The target was an IDEAL domain-containing protein from Halobacillus. Its binding site spanned a helix, neighbouring strands and several loops, and the binder was an antibody Fv.

Target sequence: MQECLFVVKSFTYEKGSRECSCHQTIRFEKGDRLHIVQNPYAVANRGWYVLVRRNEEGAFPMSARFVQDLYDKRAVYTKMDVQLALNYYTYKINQALESKDEQSFRTHAGLHARFSGYLEDRLVKGV

Starting design: VH: QVQLVQSGAEVKKPGASVKVSCKAFGYTSLLASTHWVRQAPGQGLEWVGWILIFLGWINYAQKFQGRVTMTRDTSISTAYMELSRLRSDDTAVYYCARWTVSQMALHIWGQGTMVTVSS VL: DIQMTQSPSSVSASVGDRVTIACRASESVSSFLNWYQQRPGKAPQLLIYAASNLYSGVPSRFSGSGSGTDFTLTINSLQPEDFATYYCQQYLSQPWTFGGGTKLEIK

Predicted complex (target, then binder):
Amino acid sequence: MQECLFVVKSFTYEKGSRECSCHQTIRFEKGDRLHIVQNPYAVANRGWYVLVRRNEEGAFPMSARFVQDLYDKRAVYTKMDVQLALNYYTYKINQALESKDEQSFRTHAGLHARFSGYLEDRLVKGV
Amino acid sequence: QVQLVQSGAEVKKPGASVKVSCKAFGYTSLLASTHWVRQAPGQGLEWVGWILIFLGWINYAQKFQGRVTMTRDTSISTAYMELSRLRSDDTAVYYCARWTVSQMALHIWGQGTMVTVSS
Amino acid sequence: DIQMTQSPSSVSASVGDRVTIACRASESVSSFLNWYQQRPGKAPQLLIYAASNLYSGVPSRFSGSGSGTDFTLTINSLQPEDFATYYCQQYLSQPWTFGGGTKLEIK
């Protein structure tokens, strides 16, 4: 079963050894999806990896530690994380409406729209 | 300070199913997994499979494919292992254990759940 | 599957002795090998990870060595609490497999 992470902060990943002709720098932008397409696995003398895919592109290995670091620094969100963020923004929007706080309303409505956009079908992304 | 607490001992008849729970207390990470390992009385350790806690990925040892189901409920930090079509040689203590990419080892174990299958 | 063979299956020793336990993999596991201690009636506990790294809180009298197919666990100056069963475990390839165990008994 595939799982999808939502990119909320842009990052780059260095694929392959710097000395290898196969070396590649891959950039993920906000709104991209990082698909985990196979279980984590060990690679002798290198460590643990996951097979990932950016959006609908070809799959490649990514360091499991790198993926964990991205999550820890909040660069990628799970679907549950996005839904929890939307719940929080809805709460803040309602609070701002009750207190007539226009600045808080605009801030959290903007964040709600952005995070809702992360869940939308990538094929219709206009951002 | 991660601690794993498992459900209580079970006595089952052949052909039945058993579902063992493993609740985690404390911090967990994106790529943390819960592994299930069993130990028949007087025997060594046998790996049953694993589940990634947040992502839900599963992998079962081939021996158990078709009889084991691993699930989790992230809202209560609990993993489950269900073993069906039980037979007497499934009698064992079933352990859950936590693996993370930072440790690369089963460094935290539950207390074990004795499952006895007898007619 | 990668088979893990431990030797000896049991060993009798006295407090203060030095004990060495061997573990052999049927094919290379690089350094993806852990050692666990299991006291009677208790869950296993991690001792050594990645062949030679001492887990936090484990006494320095424990050490691990080896890579590829041949690994050893060494216990220097045995203590009363060290009488237990010891398991090696490879985690390079699924299914993850354990050695058959080595029971360390008091002489």

None of these binders was made or assayed; all structures and outcomes were computed. The prefixes H: and L: mark the binder's heavy and light chains, and target residues have no prefix. Numbering is sequential along each chain.

At the start, H:L30, H:L31 and H:V101 lay against the helix around Q68. CDR-H2 covered the stretch from I36 to P40, while CDR-H3 and CDR-L3 surrounded W48. Each trial edited the best variant so far, called the working design, and was compared with it.

Trial 1, H:S29->K + L:Y91->D, gave a better predicted binder and became the working design. H:S29 had only grazed Q68, whereas the longer, positively charged lysine lay along it and formed a salt bridge with D72. L:D91 touched W48, as the tyrosine had. The new charge pair was a plausible source of the gain, but neither edit was tried alone, and contacts also shifted elsewhere.

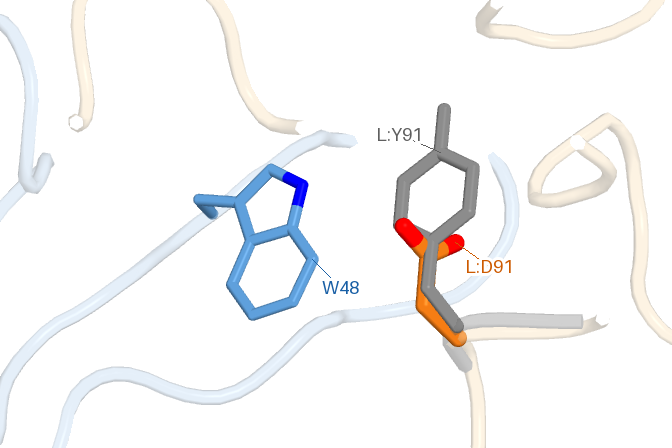
L:Y91->D beside W48, with the old side chain in gray, the new one in orange and the target in blue. Dashes in these pictures mark polar contacts in a single prediction; the description keeps to bonds found in a majority of the models.

In trial 2, L:F32->W was predicted to be harmful and was dropped. Phenylalanine had rested on A42, V43, G47 and W48. Tryptophan exchanged the packing on V43 for a hydrogen bond to its backbone, and L:L92 lost contact with A44. The larger ring may have fitted this surface less well, despite the added bond.

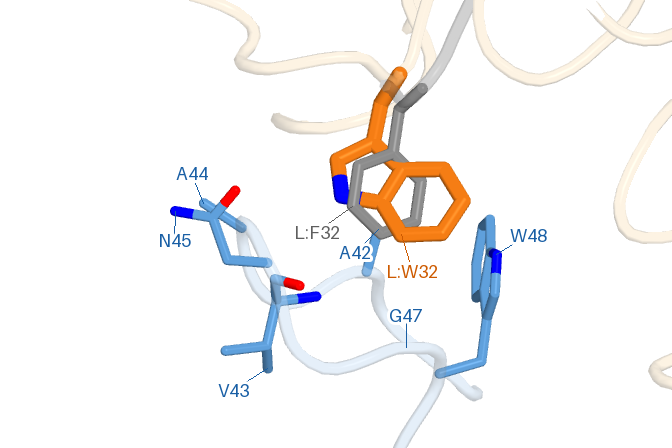
L:F32->W with A42, V43, A44, G47 and W48.

Trial 3, L:F32->L, weakened the modelled interaction, so phenylalanine stayed. Of the ring's former partners, leucine only brushed A42, and L:D91 also came away from W48. Together with trial 2, this suggested that the site suited a flat ring of moderate size.

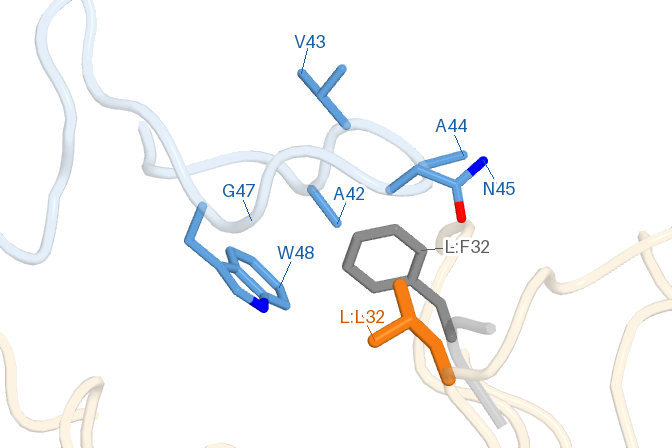
L:F32->L with A42, V43, A44, G47 and W48.

Trial 4, H:L55->G, was expected to enhance affinity greatly and was carried forward. Leucine had leaned on I36. Glycine gave up that contact and made a backbone hydrogen bond to E3, while neighbouring H:F54 settled onto E3, C4 and L5. Glycine allows backbone angles that other residues resist, so it probably let the loop bring that ring to the target. Removing a side chain can thus improve a neighbour's packing.

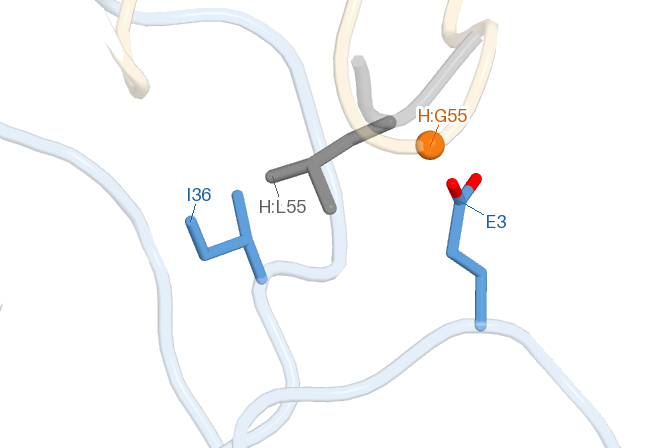
H:L55->G near E3 and I36.

With H:W57->F + H:M104->P in trial 5, the modelled interaction got stronger, and both edits joined the working design. H:W57 had touched V37 and Q38 and donated a hydrogen bond to the I36 backbone. Phenylalanine packed against I36, V37 and Q38, and its backbone bonded to N39. Proline kept methionine's contact with W48. A better-seated ring or a stiffer CDR-H3 could have helped, but their effects could not be separated.

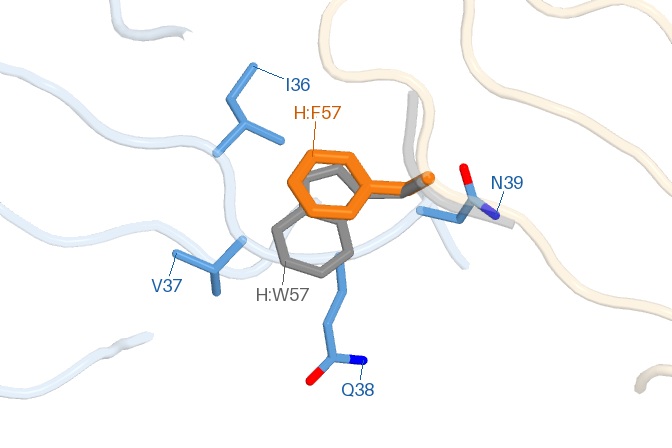
H:W57->F along I36, V37, Q38 and N39.

Trial 6, H:F57->N, was predicted to be harmless but brought no gain, and was not kept. Asparagine lost the ring's packing from I36 to Q38, retained the backbone bond to N39 and added a hydrogen bond to the I36 backbone. Along this stretch, a polar contact could apparently stand in for a nonpolar one.

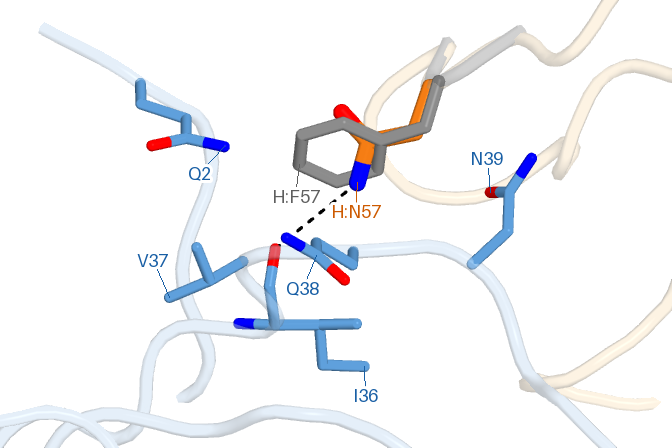
H:F57->N with Q2 and the stretch from I36 to N39.

Trial 7, H:F54->S + H:V101->L, produced a poorer predicted binder and was set aside. H:F54 had spread across E3, C4, L5, I36 and T78, whereas serine scarcely reached E3. Leucine met A64 and Q68 as valine had, but H:K29 lost its hold on Q68 and D72, and H:L30 its backbone bond to Q68. Either the missing ring or the disturbance along the helix could have been responsible.

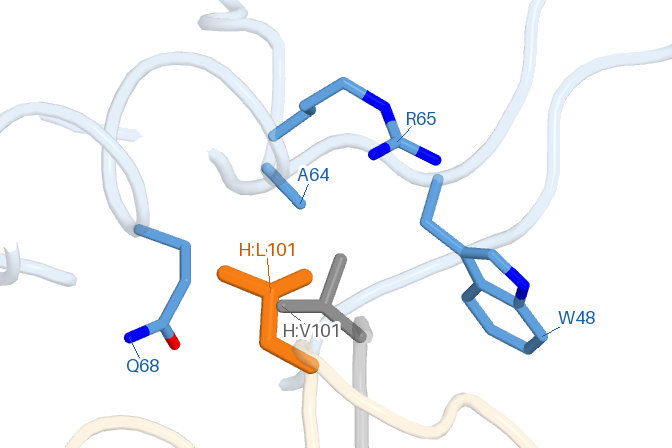
H:V101->L among W48, A64, R65 and Q68.

In trial 8, H:F57->T + H:V101->I left predicted affinity about the same, and the working design stood. Threonine hydrogen-bonded to N39 but lacked the ring's packing. Isoleucine kept valine's contacts with A64 and Q68, reached W48 and R65, and bonded to R65 through its backbone. Both edits may have been tolerated, or a gain at one may have offset a loss at the other.

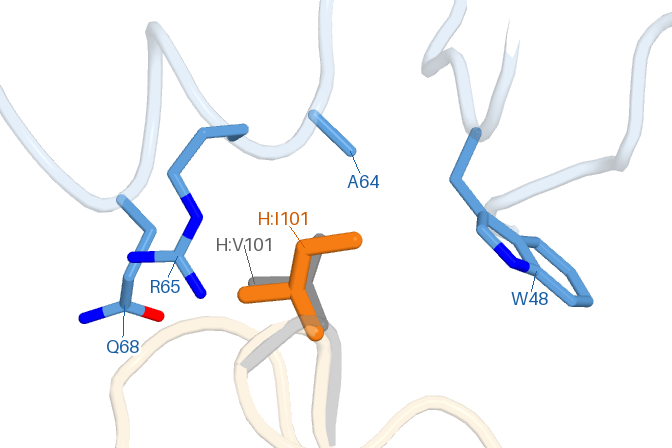
H:V101->I among W48, A64, R65 and Q68.

Trial 9, H:V101->Y, was expected to reduce affinity sharply, and valine was retained. Tyrosine still touched A64 and Q68 and added R65, so the contacts alone did not explain the result. One possibility was that a large ring could sit against the helix only with strain.

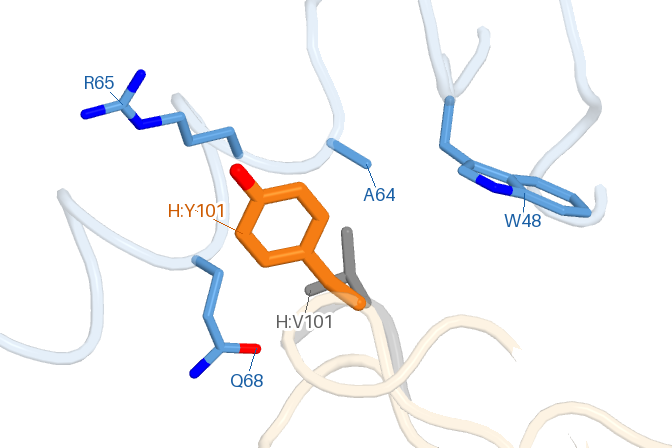
H:V101->Y among W48, A64, R65 and Q68.

Trial 10, H:S102->R + H:P104->A, made little difference to the modelled interaction and was not adopted. Serine had hydrogen-bonded to R65. Arginine lay on Q68 and formed salt bridges with D69 and D72, but it also brought its positive charge close to R65, and H:K29 lost its own bridge to D72. These electrostatic changes may have cancelled out. Alanine, like proline, touched W48.

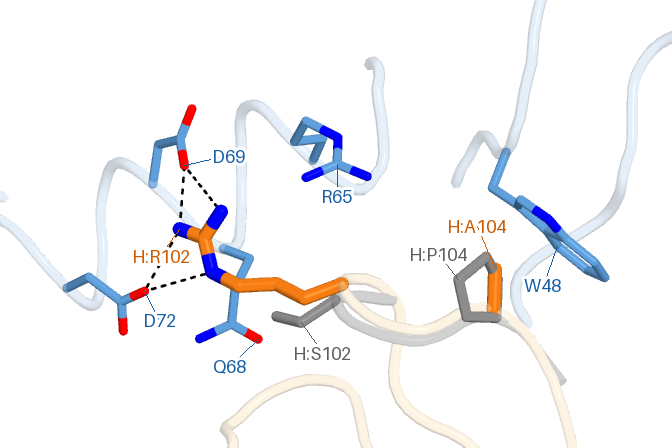
H:S102->R + H:P104->A with W48, R65, Q68, D69 and D72.

The variant in trial 11, H:L52->R + L:D91->I, was expected to be a weaker binder and was discarded. Leucine had rested on P40; arginine instead paired with E3 and hydrogen-bonded to N39. Meanwhile H:F54 lost E3 and C4, and the bridge from H:K29 to D72 broke. Isoleucine stayed against W48, as aspartate had. The new salt bridge may have cost more in packing than it returned, though the light-chain edit could also have contributed.

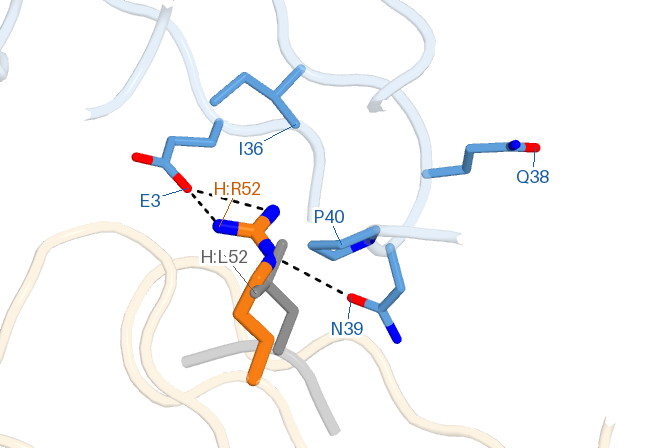
H:L52->R near E3, I36, Q38, N39 and P40.

Trial 12, H:L52->S + H:F54->V, was predicted to be harmful, and neither edit was kept. Serine traded leucine's contact with P40 for a hydrogen bond to N39, and valine made no lasting contact with the patch the ring had covered. E3 also lost its hydrogen bond to H:G55 and its salt bridge to the framework residue H:R72. The two nonpolar side chains may have helped hold those polar contacts in place.

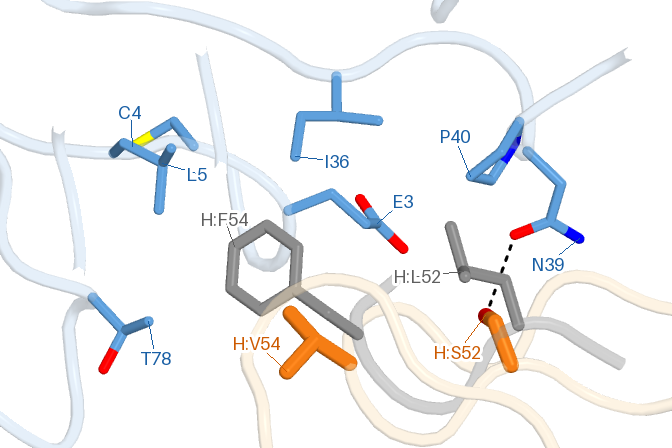
H:L52->S + H:F54->V with E3, C4, L5, I36, N39, P40 and T78.

After H:W99->F + H:V101->S in trial 13, the modelled interaction got much weaker, and the working design was unchanged. Tryptophan had spanned P40 and W48, but phenylalanine reached only W48. Serine gave up valine's packing on A64 and Q68 and merely skimmed the target. Hydrogen bonds to N39 and the N45 backbone disappeared too, suggesting that shrinking both central residues loosened the wider interface.

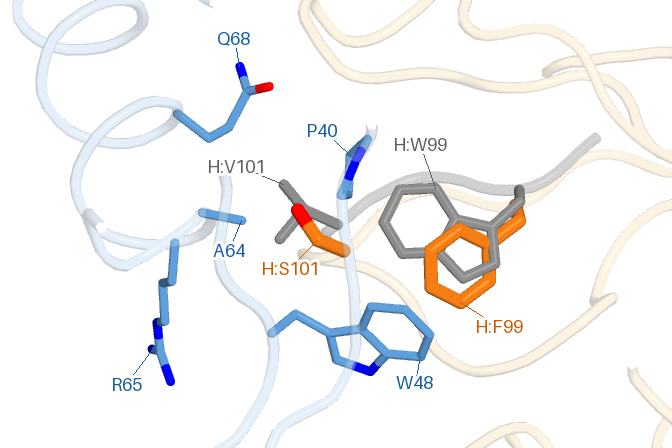
H:W99->F + H:V101->S with P40, W48, A64, R65 and Q68.

Trial 14, H:F57->L + H:W99->I, yielded a far poorer predicted binder and was rejected. Leucine lay on Q38 and N39, no longer covering I36 and V37, while isoleucine held neither P40 nor W48. H:N59 and L:S30 lost hydrogen bonds as well. Since H:F57 had tolerated other replacements, losing the tryptophan was the likelier cause, although no trial isolated it.

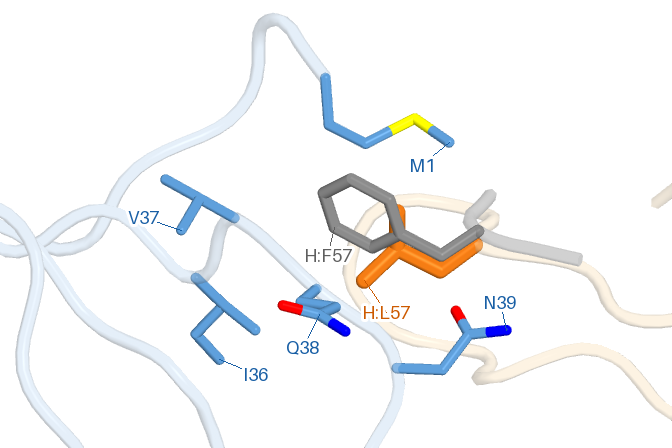
H:F57->L with M1 and the stretch from I36 to N39.

In trial 15, H:F54->L + L:S30->H was expected to reduce affinity and was not carried forward. In place of the ring's broad contact, leucine made only glancing contact with E3 and I36. Histidine stayed on A44 but lost serine's hydrogen bonds to N45. The links from H:G55 to E3 and from H:K29 to D72 also went. Either edit could have accounted for the decline.

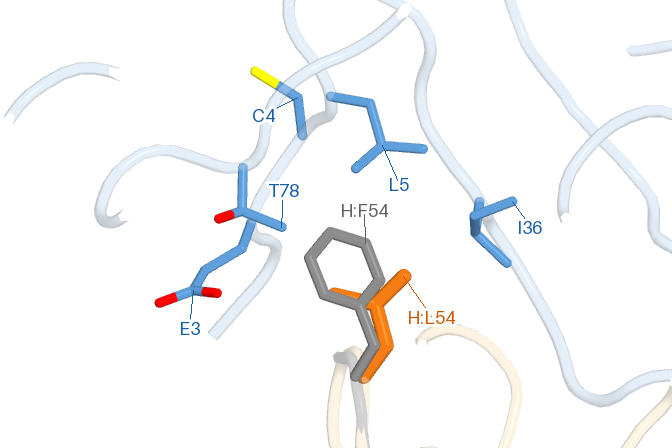
H:F54->L beside E3, C4, L5, I36 and T78.

The best design overall was the one from trial 5, carrying H:S29->K + H:L55->G + H:W57->F + H:M104->P + L:Y91->D. It was a far better predicted binder than the start, and its interface was modelled with confidence.

Final design: VH: QVQLVQSGAEVKKPGASVKVSCKAFGYTKLLASTHWVRQAPGQGLEWVGWILIFGGFINYAQKFQGRVTMTRDTSISTAYMELSRLRSDDTAVYYCARWTVSQPALHIWGQGTMVTVSS VL: DIQMTQSPSSVSASVGDRVTIACRASESVSSFLNWYQQRPGKAPQLLIYAASNLYSGVPSRFSGSGSGTDFTLTINSLQPEDFATYYCQQDLSQPWTFGGGTKLEIK

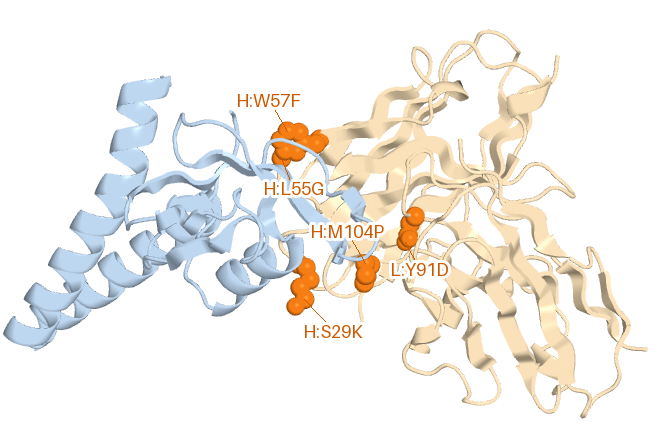
The whole final complex, with the target in pale blue, the binder in pale orange and side chains that differ from the start as orange spheres.

For this target, the predictions favored well-fitted aromatic rings: H:W99 across P40 and W48, L:F32 on the surface from A42 to W48, and H:F54 on the patch around L5 and I36. The evidence for H:W99 and H:F54 came only from paired edits, whereas glycine at H:55 gave a large predicted gain by itself. Along the helix, the favored designs had a compact, branched nonpolar residue at H:101 and a positive charge within reach of D72. They also kept H:L52 on P40 and a small hydrogen-bonding residue, L:S30, beside N45.

There was more freedom at H:57, which accepted phenylalanine or a small polar residue, and at H:104, where proline or alanine served. The predictions argued against shrinking the rings at H:54, H:99 and L:32, enlarging L:F32 to tryptophan, or placing tyrosine at H:101. New hydrogen bonds and salt bridges were no guarantee of stronger predicted binding when they displaced existing contacts.